Interviewer: The target is the Cupin 2 conserved barrel domain-containing protein from Laccaria.

Target sequence: MPVSVSKKASANVSDLQHLNNGAHHRDIFGNEDGGSHLTIGIVTISKHDSGGTTAKTPHTVYVIVTEGEVSVEDGAKPGDISVLEPGDVIRIDKDTTFTISSPTSGKAFYISPHEFGSDQQKNLL

Starting minibinder sequence: SPSTKELGQRLVQSAGDPDAFGAVIDAFNDKQDAESSLEVMLSNVREMIGVIKDYLKNNPGLSPEERKRLEDLLDILTVQEVTLERIIAQ

Co-folded model of the target and the binder:
């Protein structure tokens, strides 16, 4: 297919898979040409009183906030929390340990060079 | 349900098997999600850190992949420890 569309992708929360600690996600599209991978997906983040979800990413990830509030903290800068709103963008560099959370709830798209449908998050979180 | 010490032992013993390793992480996350006390959550994180550190010290023959998997998790747990300490101090 030369053009593919997922209308209202951030509003469609069916079939989300539990990532961990109040975060859920779903890959939407990935490149299938067998070269380098590039995948776009959606993540939802619930309010979490214990500080959120901590992960270490094996590659650079971009995140675009679409709804609510998303908080991000670089693990190397404890207590330096950025609260982001729809339209804000996050870059998390390869091998960064980070915490993502929400003071209320949030949704974001992510863009990552992982293979579509891979279980990489299960093995790193 | 298993204790944190039991989970830590399963975790370090599964460092060579990504699926088993991930399953133990899921079990630990479930334990923490069910816990209502931040102090108990912090104690569990500290105990897990201790188990991993002791294993890394006592097992110098780990493959590079096994060592990296445990060290990455130790980095994650250390950030969680600092985060919980900060929240509790507030």
């Amino acid at each position: 297919m030369p053009v593919s569309v997922s209308k209202k992708a951030s509003a469609n929360v069916s079939d989300l898979q539990h990532l961990n600690n109040g975060a859920h996600h779903r890959d939407i599209f990935g490149n299938e040409d067998g070269g380098s991978h590039l995948t776009i997906g959606i993540v939802t983040i619930s309010k979490h009183d214990s500080g959120g979800t901590t992960a270490k990413t094996p590659h650079t990830v971009y995140v675009i906030v679409t709804e609510g509030e998303v908080s991000v903290e670089d693990g190397a800068k404890p207590g330096d929390i950025s609260v982001l709103e729809p339209g804000d963008v996050i870059r998390i560099d390869k091998d960064t340990t980070f915490t993502i959370s929400s003071p209320t709830s949030g949704k974001a798209f992510y863009i990552s060079p992982h293979e579509f449908g891979s279980d990489q998050q299960k093995n790193l979180l | 349900s298993p204790s944190t010490k039991e989970l830590g032992q399963r975790l370090v013993q599964s460092a060579g098997d990504p699926d088993a390793f991930g399953a133990v992480i899921d079990a630990f996350n479930d334990k923490q999600d069910a816990e209502s006390s931040l102090e108990v959550m912090l104690s569990n994180v500290r105990e897990m850190i201790g188990v991993i550190k002791d294993y890394l010290k006592n097992n110098p023959g780990l493959s590079p992949e096994e060592r990296k998997r445990l060290e990455d998790l130790l980095d994650i747990l250390t950030v969680q420890e600092v985060t919980l300490e900060r929240i509790i101090a507030q």

Designer: Every structure and binding outcome here comes from computation, not from measurement.

Interviewer: The first step is I76Q. In the binder's fourth helix, I76 rests against the target's T54, A55, K56 and L125. Is the variant predicted to hold more firmly than the reference, meaning the best design so far?

Designer: No, far less firmly, and the model cannot place it reliably on the target. Glutamine probably puts a polar group where a hydrophobic one is needed. The starting design remains the reference.

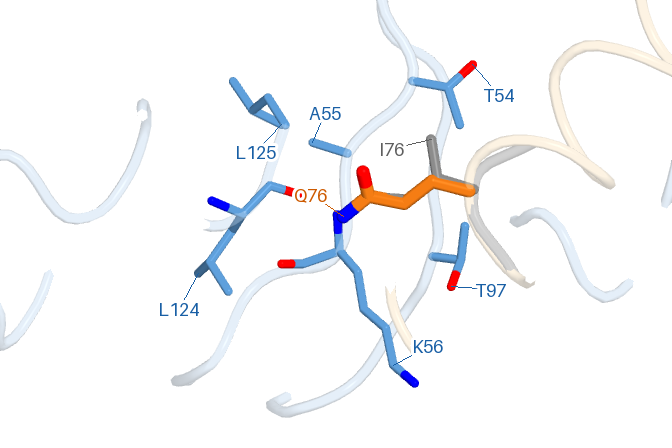
I76Q, overlaid on the earlier pose, with target T54, A55, K56 and L125; close-ups show the old side chain gray, the new one orange and target residues blue. These views use one predicted model apiece and draw its polar contacts as dashes; only those that persist from model to model count as bonds in the text.

Interviewer: Q80, a turn along that helix, leans on target T54. Would Q80N bind less well?

Designer: No, about as well in the prediction, so Q80 stays. Asparagine only grazes target T54 and L125, while binder F28 replaces I25 against L125. Glutamine's reach seems dispensable.

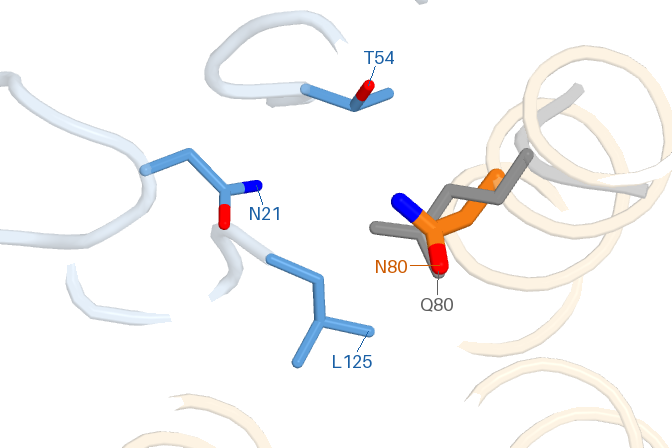
Q80N with target N21, T54 and L125.

Interviewer: L38, in the third helix, touches target loop residue S50. Should I worry that L38M might wreck binding?

Designer: No, it seems to leave predicted binding alone. Methionine keeps that contact and also reaches target D49, though binder I25 slips off target L125. Either nonpolar side chain apparently serves, and leucine stays.

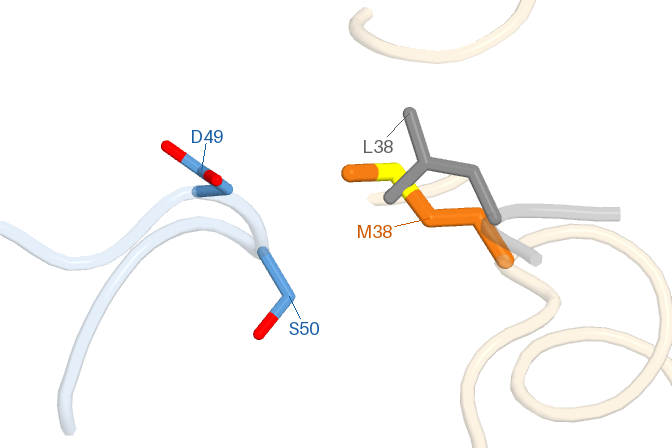
L38M with target D49 and S50.

Interviewer: Binder D72, in the fourth helix, sits against target K56 and forms a salt bridge with it. What's the likely effect of D72G?

Designer: Likely a loss in binding, so it is dropped. Glycine hardly reaches the lysine and has no charge to pair with it. It may also loosen the helix.

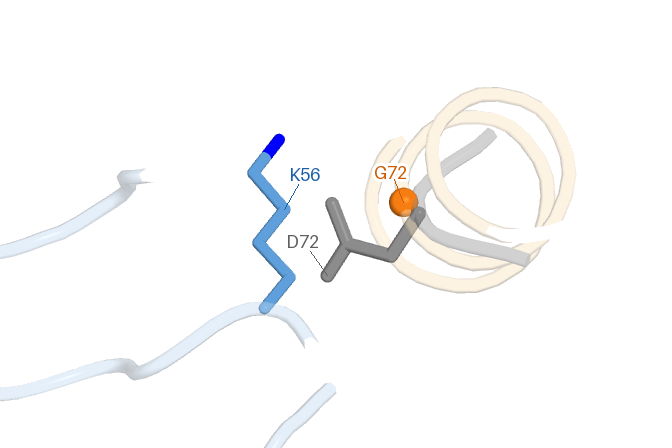
D72G with target K56.

Interviewer: I25, in the second helix, contacts L125, the target's terminal residue. Is I25A predicted to strengthen or weaken binding?

Designer: Neither; it stays about the same, and I25 remains. Alanine only brushes L125, and elsewhere binder K68 pairs with target D95. The isoleucine contact looks peripheral, which fits its coming and going in other variants.

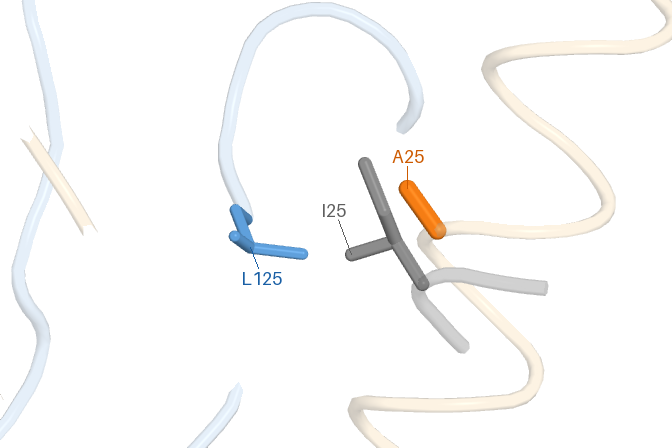
I25A with target L125.

Interviewer: Back to D72 and its salt bridge to target K56. I'm curious whether D72Q holds the target more firmly than the reference.

Designer: No, less firmly, by prediction. Glutamine lies against target K56 and L124, but the bridge is gone, as is binder I25's contact with L125. Neutral contact seems a poor substitute for the charge pair, so D72 stays.

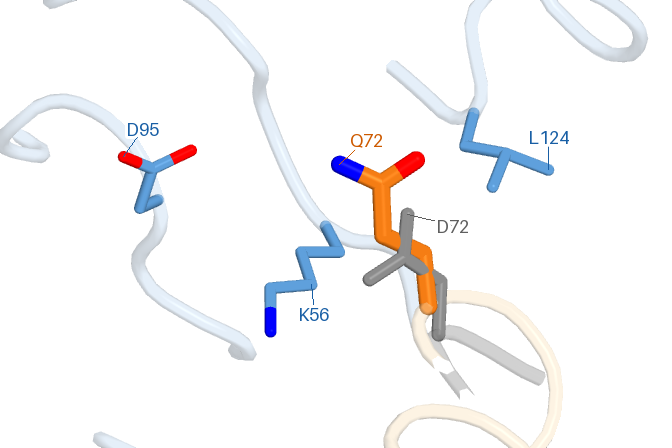
D72Q with target K56, D95 and L124.

Interviewer: D72E keeps the negative charge that aspartate offers target K56. Would it bind less well?

Designer: Yes, it is predicted to, and it is set aside. Glutamate touches K56 without forming the bridge and comes near the target's negative D95; binder I25 again leaves L125. Taking all three replacements together, I infer that this site needs both aspartate's charge and its short reach.

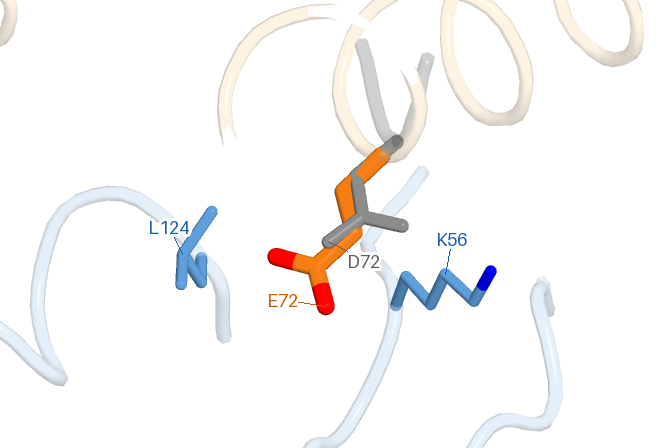
D72E with target K56 and L124.

Interviewer: V79, in the fourth helix, nestles against target T54, G75 and T97. Should V79N worry me?

Designer: Yes, binding is predicted to worsen, so valine stays. Of those partners, asparagine keeps only T97, and binder V82 loses target P78. A new hydrogen bond from binder N29 to the backbone of target L19 doesn't compensate. A compact nonpolar side chain probably fits best against the threonines' methyl groups and the glycine.

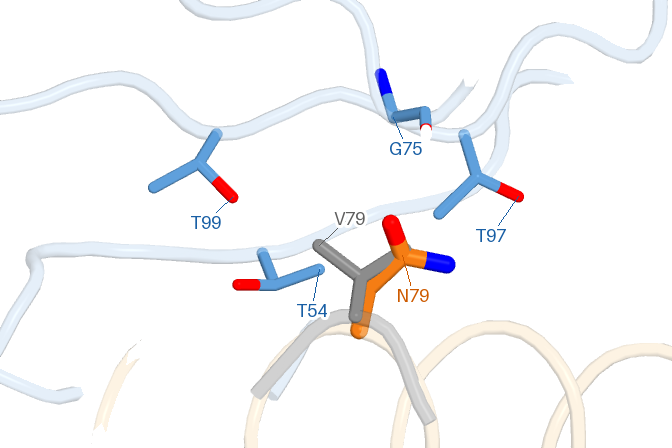
V79N with target T54, G75, T97 and T99.

Interviewer: K5, in the first helix, has no lasting contact with the target. What would you expect from K5A?

Designer: Likely no real change, and it isn't adopted. Alanine makes no lasting contact either, so the position appears to lie outside the interface.

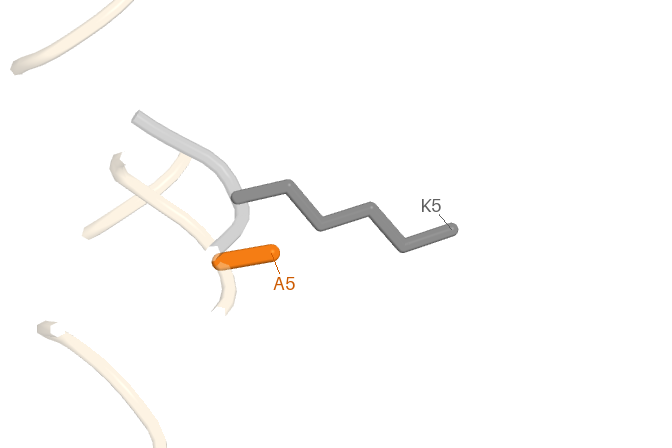
K5A, with no target residue near enough to draw.

Interviewer: T83, in the fourth helix, just skims target S50, G51 and E73. Is T83R predicted to strengthen or weaken binding?

Designer: To strengthen it, and this variant becomes the reference. Arginine hydrogen-bonds to the backbone of target S50 and G52 and to T54, while lying against G51 and T99. Its length and multiple hydrogen-bond donors probably suit a glycine-rich loop, whose backbone is exposed. Elsewhere, binder L38 gains target D49 and binder K68 pairs with target D95, while I25 lets go of L125.

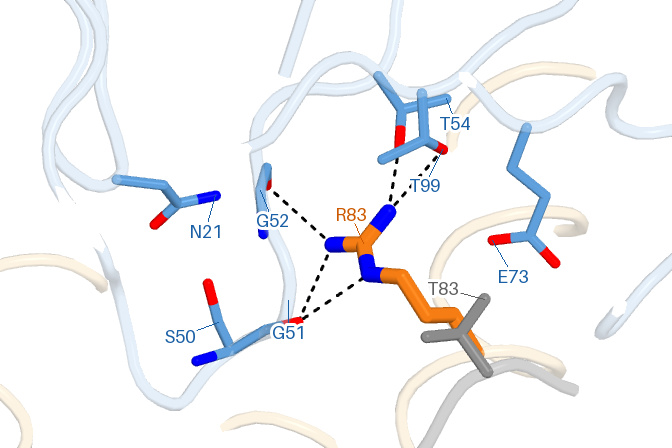
T83R with target S50, G51, G52, T54, E73 and T99.

Interviewer: Binder D75, on the same helix, also forms a salt bridge with target K56. Do you expect D75Y to grip more firmly than the new reference?

Designer: No, far less firmly in the prediction, so D75 stays. Tyrosine rests on target T97, but the bridge disappears. Binder N29 trades its hydrogen bond to target N20 for contact with L125, and the L38 and K68 contacts just gained are lost. The missing charge is a likely cause, though the ring's bulk may contribute.

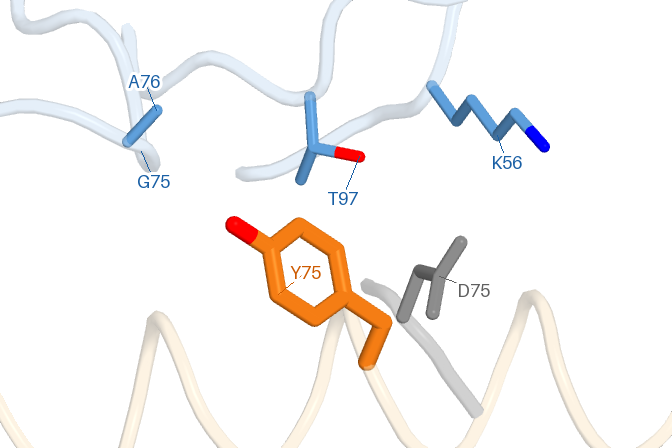
D75Y with target K56, G75, A76 and T97.

Interviewer: R83 now bonds to target S50, G52 and T54. Would R83E bind less well?

Designer: Yes, far less well, according to the model, and arginine is kept. Glutamate loses those hydrogen bonds and brings its negative charge near target E73, while binder L38 loses target D49. It cannot donate to backbone carbonyls, and repulsion probably adds to the cost.

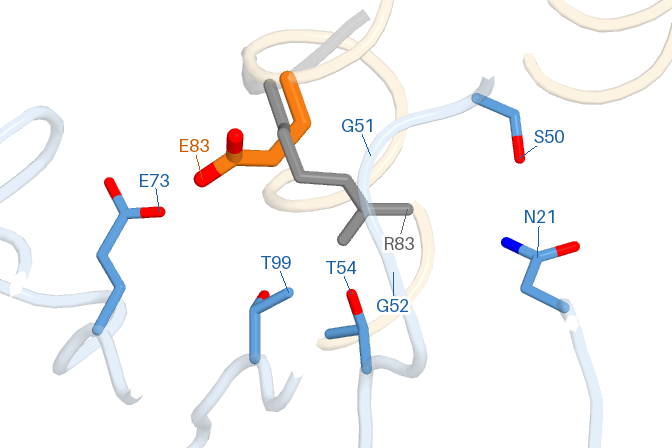
R83E with target S50, G51, G52, T54, E73 and T99.

Interviewer: R86, near the end of the fourth helix, forms a salt bridge with target E73 and touches G79. Might R86Y damage binding?

Designer: Yes, binding is predicted to worsen, so R86 remains. Tyrosine finds no consistent partner on the target, which suggests that a long, positive side chain is what engages E73 from here.

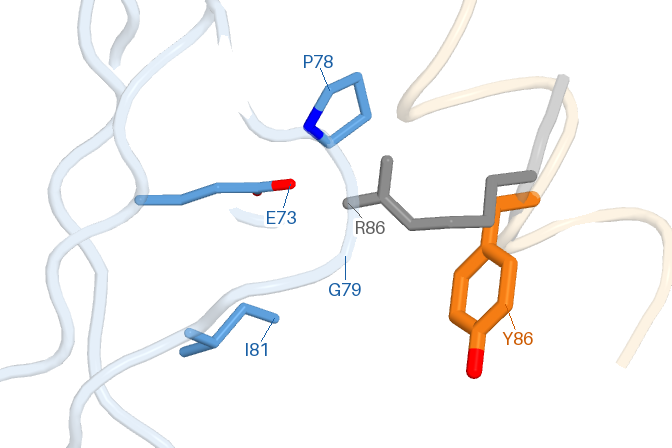
R86Y with target E73, P78, G79 and I81.

Interviewer: In the current reference, Q80 lies against target T54 and L125 and hydrogen-bonds to the backbone of L125. What's the likely effect of Q80T?

Designer: Likely a gain in binding, and it joins T83R in the reference. Yet threonine makes only glancing contact with both residues and gives up the hydrogen bond. The contacts don't explain the gain, and neither does smaller size alone, since asparagine was neutral before R83 was present.

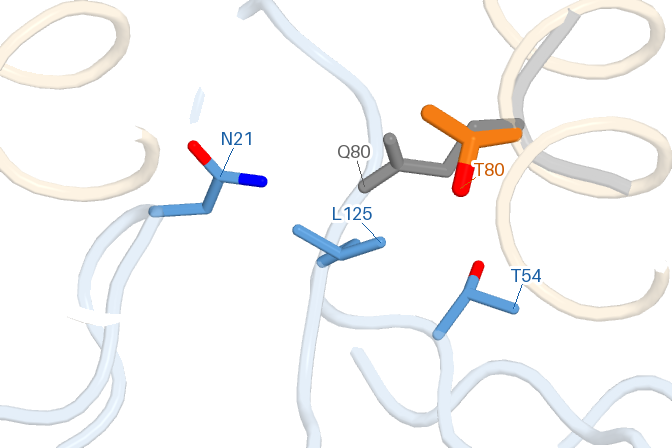
Q80T with target N21, T54 and L125.

Interviewer: Binder K68, in the fourth helix, pairs with target D95 but also sits near the positive K56. Is K68R predicted to strengthen or weaken binding?

Designer: Neither; it stays about level, and lysine is retained. Arginine settles on no target residue. Losing an attraction and a repulsion together may cancel out, or both may be minor.

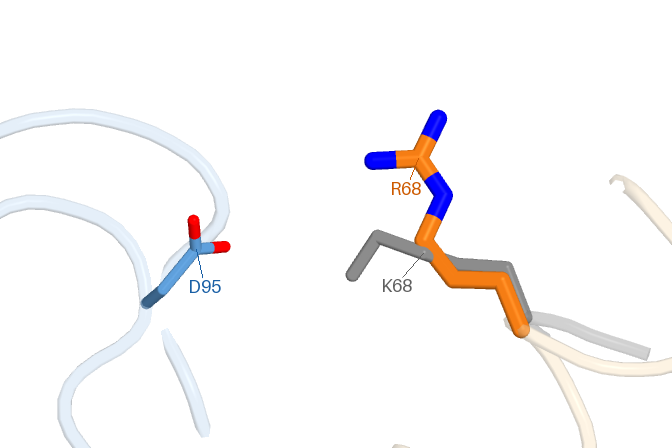
K68R with target D95.

Interviewer: D26, in the second helix, has no regular partner on the target. I wonder whether D26Q gives a firmer hold.

Designer: No, the predicted hold is just as firm, so D26 stays. Glutamine touches target Q121 and hydrogen-bonds to it, while binder I25 and I76 lose their contacts with target N123. It looks like an even trade along the target's tail.

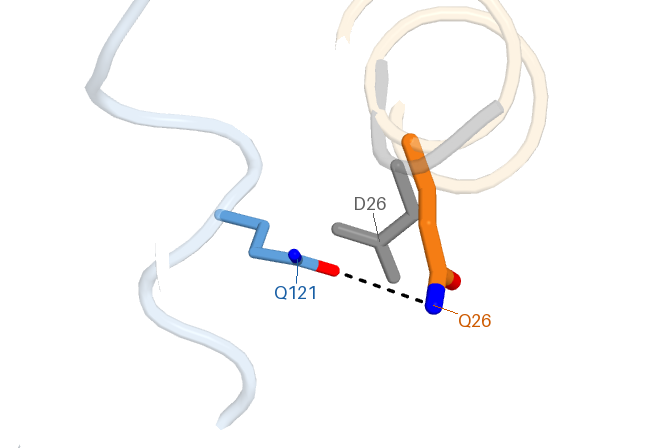
D26Q with target Q121.

Interviewer: P18, also in the second helix, only brushes target Q120. Would P18G bind less well?

Designer: No, it is expected to bind about as well, and isn't carried forward. Glycine loses that faint contact, binder D26 comes near the similarly charged target D119, and I25 leaves target N123. These shifts at the edge seem to matter little.

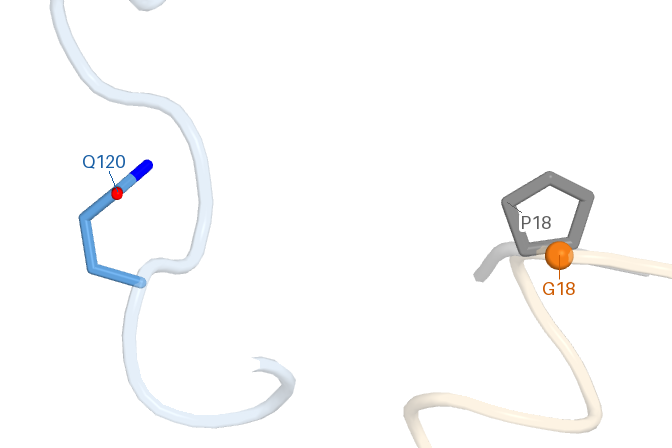
P18G with target Q120.

Interviewer: F28, in that same helix, rests on target L125. Is F28M a cause for concern?

Designer: No, predicted binding seems unaffected, and F28 stays. Methionine leans on target L124 instead, and binder I25 again loses N123. It swaps one leucine partner for another, so an aromatic ring appears optional.

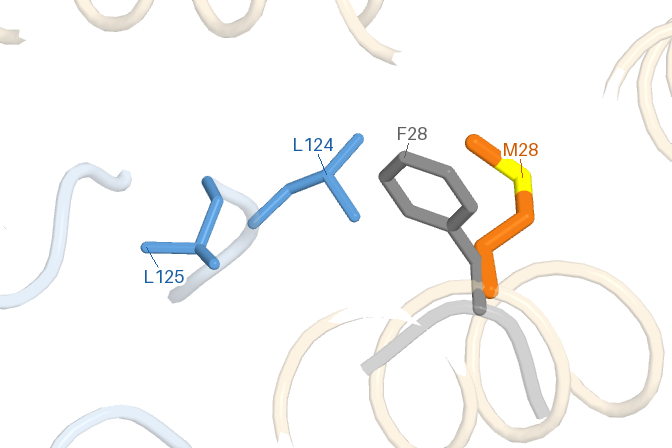
F28M with target L124 and L125.

Interviewer: R83 still bonds to target S50, G52 and T54 and touches G51 and T99. With T80 now in place, what's the likely effect of the reversion R83T?

Designer: Likely a large loss, so R83 stays. Threonine keeps only G51, presumably being too short to make the hydrogen bonds. Binder F28, K68 and I76 also lose target L125, D95 and N123, respectively. The predicted benefit of arginine therefore persists alongside T80.

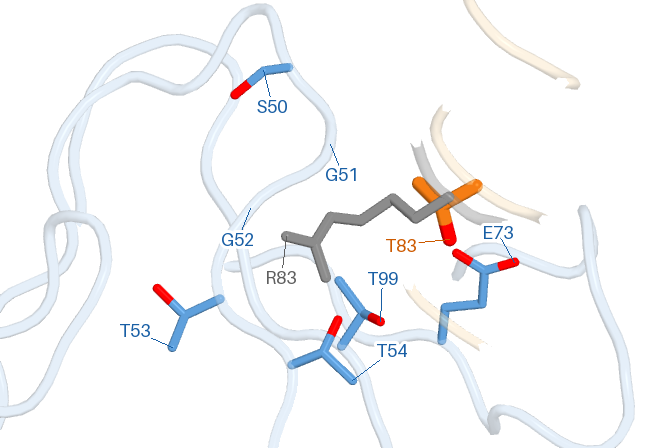
R83T with target S50, G51, G52, T53, T54, E73 and T99.

Interviewer: Which design comes out best overall?

Designer: The one with Q80T+T83R. It is predicted to bind far better than the start, and its interface is modelled with confidence.

Its sequence: SPSTKELGQRLVQSAGDPDAFGAVIDAFNDKQDAESSLEVMLSNVREMIGVIKDYLKNNPGLSPEERKRLEDLLDILTVTEVRLERIIAQ

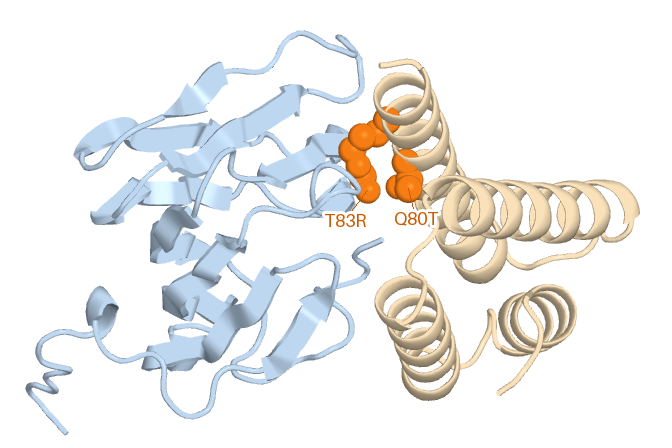
The whole final complex, with the target pale blue, the binder pale orange and the side chains that differ from the start as orange spheres.

Interviewer: So what does this target want from a binder?

Designer: The predictions favor one helix, the binder's fourth, presenting nonpolar residues flanked by well-placed charges. In the middle, I76 covers target T54, A55, K56 and L125, and V79 fits against T54, G75 and T97. On one side, D72 and D75 both pair with target K56. On the other, R83 donates hydrogen bonds to the target's S50 to G52 loop and T54, and R86 pairs with target E73. Threonine is favored at binder position 80, for reasons that remain unclear.

Binder positions 5, 18, 25, 26, 28, 38 and 68 each tolerate the one substitution tried, without a predicted gain. Other modelled contacts, such as binder N29 and D33 near target N20, or M41, L84 and I87 around target S50, go untested.

The predictions argue against polar amides at 76 or 79, against removing the charges at 72, 75 or 86, and against lengthening D72 to glutamate. At 83, they disfavor a short or acidic side chain where arginine can reach the target's backbone.